Interviewer: The target is a winged helix-turn-helix transcriptional regulator from an unclassified Campylobacter.

Target sequence: MQINMNNVTCPLQIAANMINGKWKSIIIFQLSLGNSSLSKLQKDIIGISQKMLLEHLNQLRENGLVDKITYDGYPLKVEYFLTNRGKQMLKAIIIFQEIGIEVLKEKKLFNALNEKSLSYIRKSK

Starting minibinder: MDRAEIFARLFGPDADPAEIERALREVARAYEAKGEPPEDEDDVFDLMHDVIKRVRGEDEAGLIMMDLFDEIGPDEASELARRALEILEASQ

The predicted pose of the binder on its target:
């Protein structure tokens, strides 16, 4: 049986595409720690540009993993949060993280992580 | 898209041009103080986003850029930011 990304008939490919790339799983993990503003997310995710964060949040919203709440008032406040689908995806992301940590320990590369990677790994704990 | 349309889209239809130019000068000084002037398209986008933040506030600036991404996509939004910066720099 052939699985074809262009036909998008495979549930595994659909789910994997929702969190592809460097930043999407990290953003989901950060939002699991609490709802957040755009600027707090950028501050907490070392190395992400504002453009990259906006672009990835837009994609996560399109896929129903993240949404936002706008609070009327002075000043205007906006919070991003995980939807129910986003919380389901988080369970898989945690398993991915556990596997990644195990591999790093086996290869004795844990001390070789750059400061950016260590930063958000420590916050996730 | 002309100057008035670009500025209305990024800063709102009622934004004061003098306030926008002042915000650009403040952001540009901050980048110069860091010793790392904007070099690529992402840097230019981030600089313009910082200008919008100073004029509209952080949360509204995020909504403006998010709406822009929804309407025209990230590539065209980046081009709009670049054009806005060119117009502002030409006016000093």
């Amino acid at each position: 049986m052939q699985i074809n990304m262009n036909n998008v008939t495979c549930p595994l490919q659909i789910a994997a595409n929702m969190i592809n790339g460097k930043w999407k799983s990290i953003i989901i993990f950060q939002l699991s720690l609490g709802n957040s503003s755009l600027s707090k997310l950028q501050k907490d995710i070392i190395g992400i540009s504002q453009k990259m964060l906006l672009e990835h949040l837009n994609q996560l919203r399109e896929n129903g993993l993240v949404d936002k709440i706008t609070y009327d008032g002075y000043p205007l406040k906006v919070e991003y949060f995980l939807t129910n689908r986003g919380k389901q995806m988080l369970k898989a992301i945690i398993i991915f993280q556990e596997i990644g940590i195990e591999v790093l320990k086996e290869k004795k590369l844990f001390n070789a992580l750059n400061e950016k990677s260590l930063s958000y790994i420590r916050k996730s704990k | 898209m002309d100057r008035a349309e670009i500025f209305a889209r990024l800063f709102g239809p009622d934004a004061d041009p003098a306030e926008i130019e002042r915000a650009l000068r403040e952001v540009a000084r901050a980048y110069e103080a860091k010793g790392e002037p904007p070099e690529d398209e992402d840097d230019v986008f981030d600089l313009m986003h910082d200008v919008i933040k100073r004029v509209r506030g952080e949360d509204e600036a995020g909504l403006i850029m998010m709406d822009l991404f929804d309407e025209i996509g990230p590539d065209e939004a980046s081009e709009l930011a670049r054009r806005a910066l060119e117009i502002l720099e030409a006016s000093q």

Designer: All structures and binding effects here are computed predictions, with no experimental test behind them.

Interviewer: The first step is D59→E in binder helix 4. The aspartate rests against target K77 and V78 and hydrogen-bonds to the V78 backbone. What happens?

Designer: The edit is predicted to be neutral, so the starting design remains the template, our best so far. Glutamate keeps the backbone bond while leaning on target L76 and K77, which suggests either length can reach.

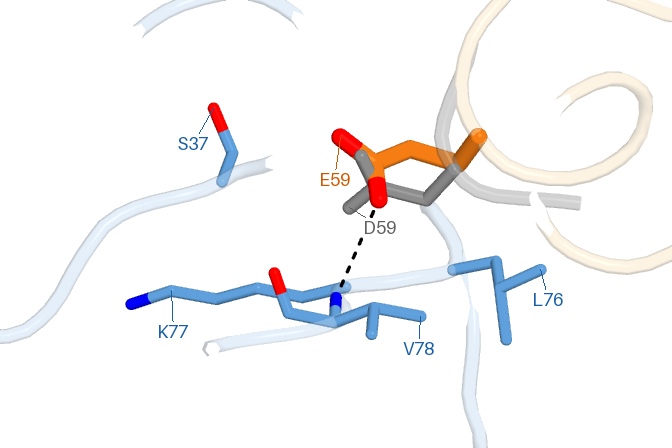
Binder D59→E near target L76, K77 and V78, with the old side chain gray, the new one orange and target residues blue. In every panel, a dashed line is a polar contact in that particular model; the description keeps to bonds found in a majority of the models.

Interviewer: In helix 3, binder D46 touches target S49 and Q50 and hydrogen-bonds to the backbone of Q50 and K51. What about D46→H?

Designer: The predicted effect is strongly negative, and the template stays. The variant cannot be placed reliably on the target. The ring may be too bulky to approach that backbone.

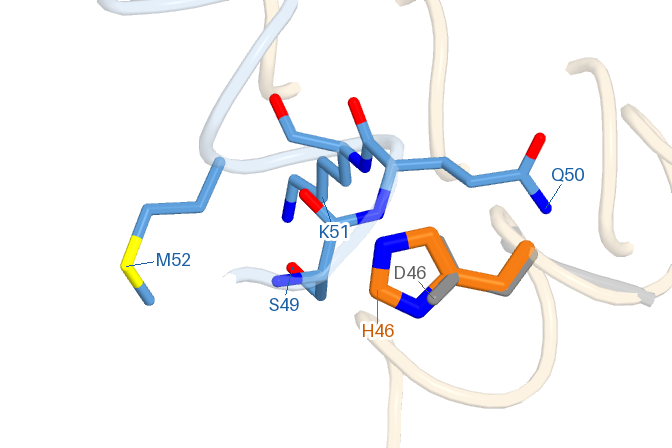
Binder D46→H, overlaid on the earlier pose, near target S49, Q50 and K51.

Interviewer: And H49→T, a turn along, where histidine touches and hydrogen-bonds to target Q50?

Designer: Little change is expected, so H49 stays. Threonine keeps the contact without the hydrogen bond, suggesting that this bond is dispensable.

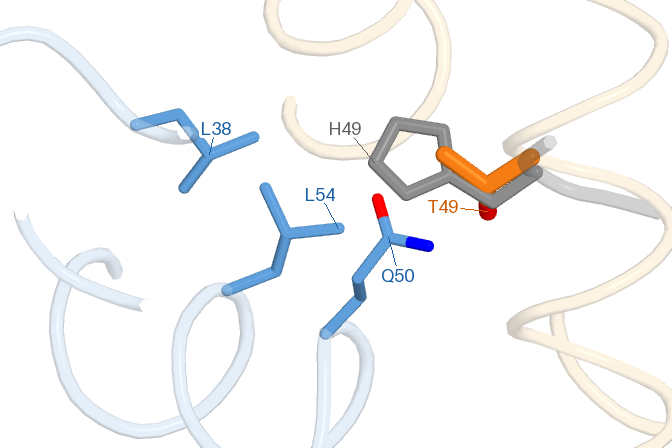
Binder H49→T with target L38, Q50 and L54.

Interviewer: Binder F45, also in helix 3, lies against target K51 and L54. How does F45→R fare?

Designer: It is predicted to impair binding severely and is dropped. No dependable pose emerges. A flexible, charged side chain probably cannot replace a nonpolar ring against leucine and the hydrocarbon stem of lysine.

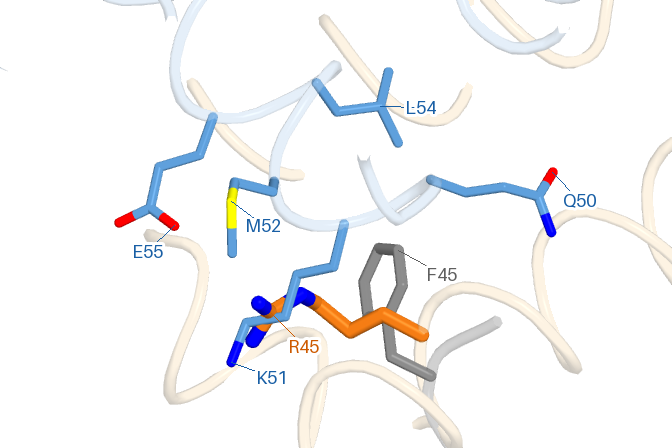
Binder F45→R, overlaid on the earlier pose, near target K51, L54 and E55.

Interviewer: L63→N changes a helix 4 leucine that contacts target K68 and V78. What follows?

Designer: This is expected to help, and N63 enters the template. Asparagine hydrogen-bonds to target K68 and touches L76. A polar amide may suit the lysine's surroundings better than leucine does.

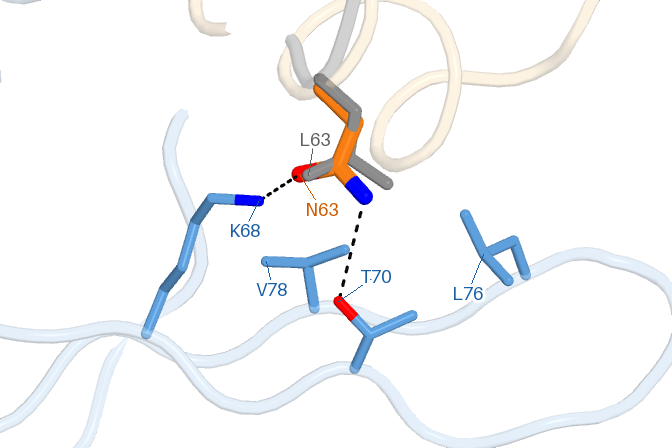
Binder L63→N with target K68, L76 and V78.

Interviewer: What about F45→Y, adding a hydroxyl to the ring beside target K51 and L54?

Designer: It is predicted to be highly deleterious, so F45 remains. The binder's placement becomes uncertain. Perhaps the site has no room or no partner for a polar tip.

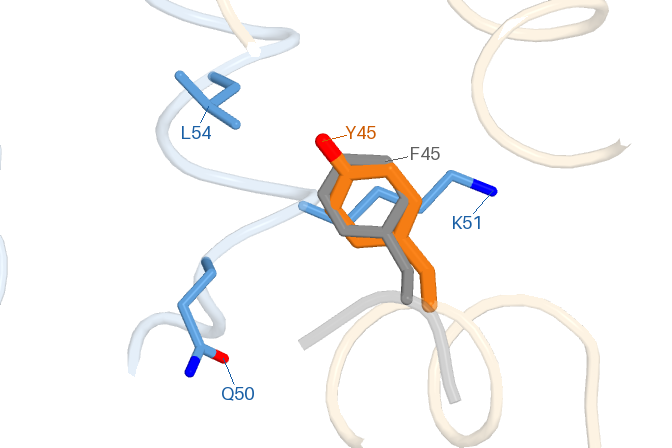
Binder F45→Y with target Q50, K51 and L54.

Interviewer: Binder D70, in helix 4, hydrogen-bonds to target N58 and forms a salt bridge with R61. What does D70→S do?

Designer: The predicted effect is negligible, leaving the template unchanged. Serine retains the bond to N58 but loses the salt bridge, so that charge pair appears optional.

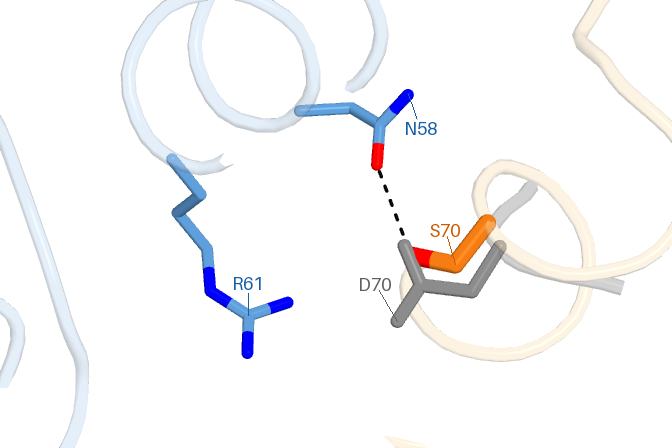
Binder D70→S with target N58 and R61.

Interviewer: And E41→F, where the helix 3 glutamate only grazes target K51 in this template?

Designer: That is expected to hurt and is not kept. Phenylalanine hardly reaches K51 either, and binder D59 loses its packing against target V78. The edit may trade a useful charge for an exposed greasy ring.

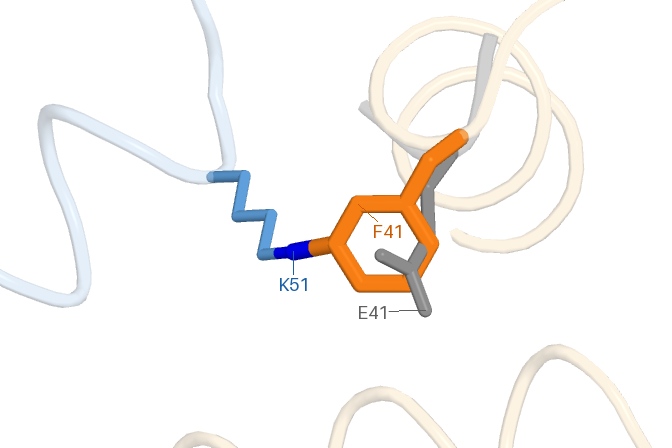
Binder E41→F with target K51.

Interviewer: E60→D shortens a helix 4 side chain that rests on target L76. What is the result?

Designer: The predicted effect is large and negative, so E60 stays. No trustworthy arrangement of the complex appears. Reach may matter, though that contact hardly explains so large an effect.

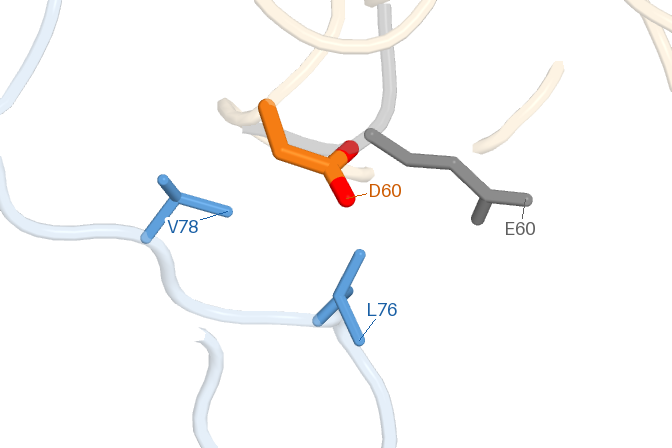
Binder E60→D, overlaid on the earlier pose, near target L76 and V78.

Interviewer: What about D46→A, at the aspartate bonded to the backbone of target Q50 and K51?

Designer: Alanine is expected to hurt greatly and is discarded. Its complex has no reliable geometry, plausibly because a methyl group cannot accept those hydrogen bonds.

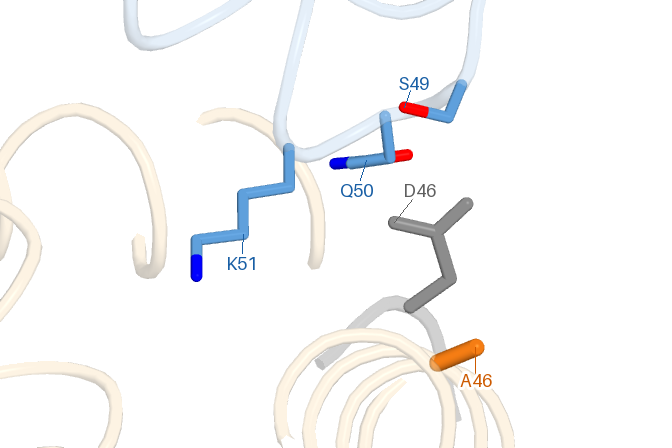
Binder D46→A with target S49, Q50 and K51.

Interviewer: Binder G62, in helix 4, makes only glancing contact with target L38 and L54. How does G62→W do?

Designer: It is predicted to improve binding, and W62 joins N63 in the template. Tryptophan spreads across target L38, S39, Q42, Q50, L53 and L54, while binder M66 gains contact with L38. Covering this partly hydrophobic patch apparently outweighs binder D59 losing its hold on target K77 and V78.

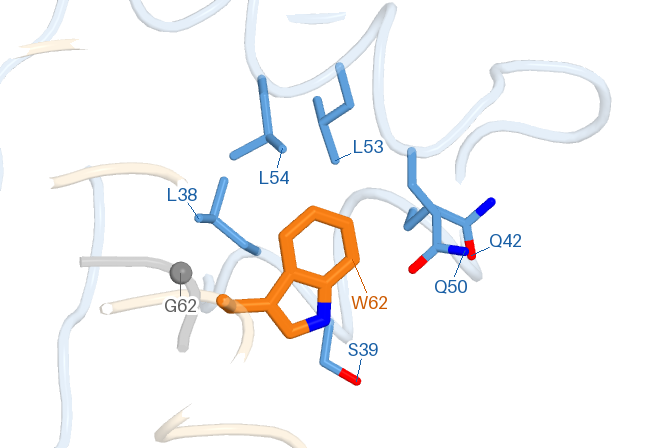
Binder G62→W with target L38, S39, Q42, Q50, L53 and L54.

Interviewer: And H49→K, replacing the histidine that touches and bonds to target Q50?

Designer: The predicted effect is negative, so H49 is retained. Lysine makes the same kinds of contact, but binder K53 and the backbone of D46 lose their bonds to Q50, and binder M65 leaves target L54. Although binder S78 gains a bond to target K51, the longer, charged residue may unsettle its neighbors.

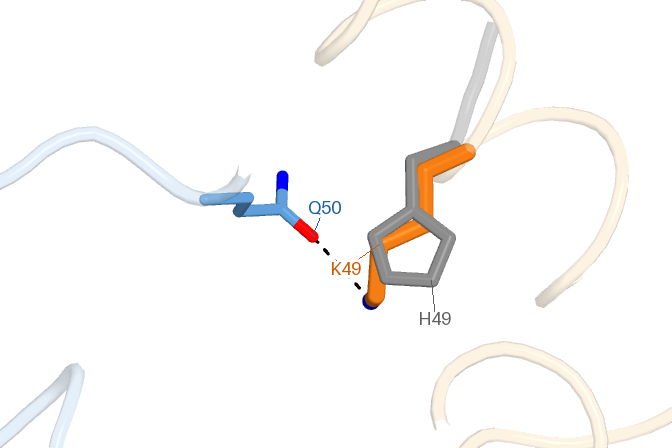
Binder H49→K with target Q50.

Interviewer: D46→N puts an amide where the acid meets target S49, Q50 and K51. What happens?

Designer: It is predicted to be neutral, and the template keeps D46. Asparagine still touches Q50 and bonds to the K51 backbone, though hydrogen bonds to Q50 are lost. Taken with histidine and alanine, this suggests the position needs a compact hydrogen-bond acceptor more than a charge.

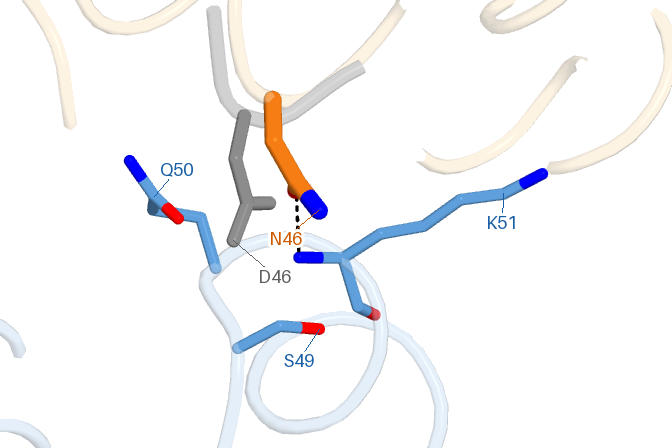
Binder D46→N with target S49, Q50 and K51.

Interviewer: Binder V44, in helix 3, has no stable contact with the target. What does V44→R do?

Designer: The edit is predicted to be beneficial, and the template takes it. Arginine makes no lasting target contact either. Binder E41 loses a salt bridge to target K51, and the binder's D46 backbone loses its bond to target Q50, so the contacts do not explain the gain.

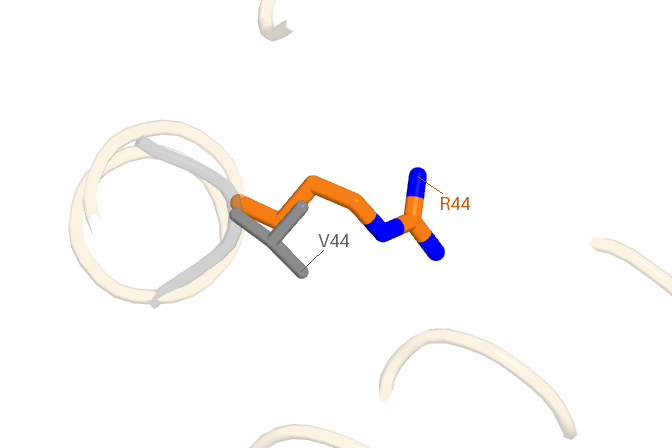
Binder V44→R, with no target residue close enough to draw.

Interviewer: And A77→P, at a helix 5 alanine that also lacks steady target contact?

Designer: A strongly deleterious effect is predicted, so A77 stays. Proline does not engage the target, and binder M65 loses contact with target L54. Proline lacks the backbone hydrogen that helices rely on, so it may distort the fold.

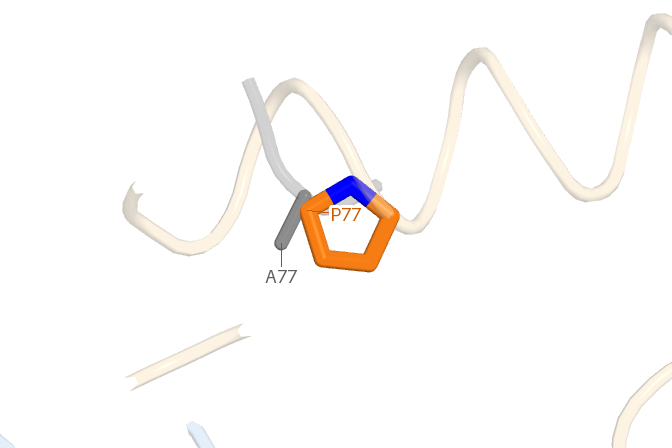
Binder A77→P, with no target residue close enough to draw.

Interviewer: Binder K53, in helix 3, hydrogen-bonds to target Q50. What about K53→R?

Designer: It is predicted to impair binding sharply and is left out. Arginine has no steady target partner, and binder D50 also loses its bond to Q50. The broader charged group may fit this polar cluster poorly.

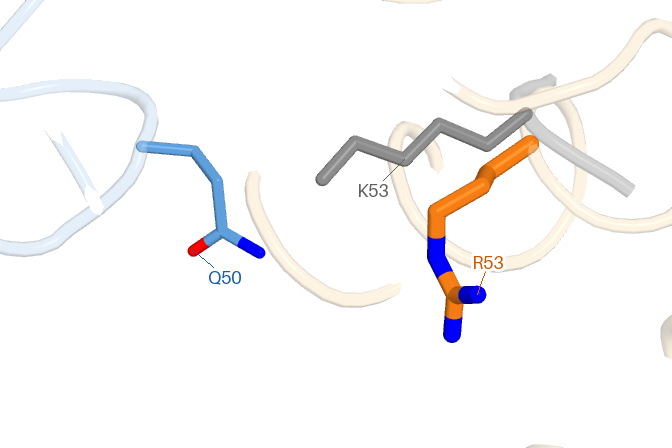
Binder K53→R with target Q50.

Interviewer: Which design is best overall?

Designer: The one carrying L63→N, G62→W and V44→R, which together are predicted to improve binding greatly over the start.

Final sequence: MDRAEIFARLFGPDADPAEIERALREVARAYEAKGEPPEDEDDRFDLMHDVIKRVRGEDEAWNIMMDLFDEIGPDEASELARRALEILEASQ

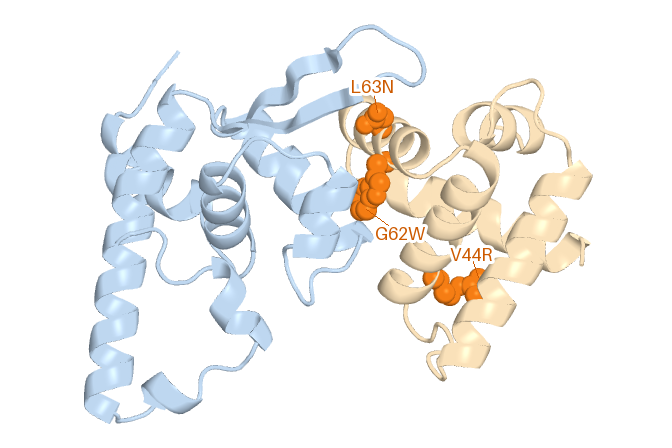
The final complex, with the target pale blue, the binder pale orange and side chains that differ from the start as orange spheres.

Interviewer: What does this target want from a binder?

Designer: The predictions favor hydrophobic cover around target L54, supplied by binder F45, W62, M65, M66 and F69, with phenylalanine at 45 and a large aromatic at 62. They also favor a compact acceptor at binder 46, aspartate or asparagine, facing the target's Q50 and K51 backbone. Binder H49, D50 and K53 bond to target Q50, while binder D42, D67 and D70 pair with target K51, K68 and R61, respectively, although serine also serves at 70.

On the binder, N63, R44 and E60 are preferred, though none has a steady target contact in the final model. The predictions argue against polar tips at 45, histidine or alanine at 46, phenylalanine at 41, lysine at 49 and proline at 77. Even edits that preserve charge, E60→D and K53→R, are expected to hurt badly.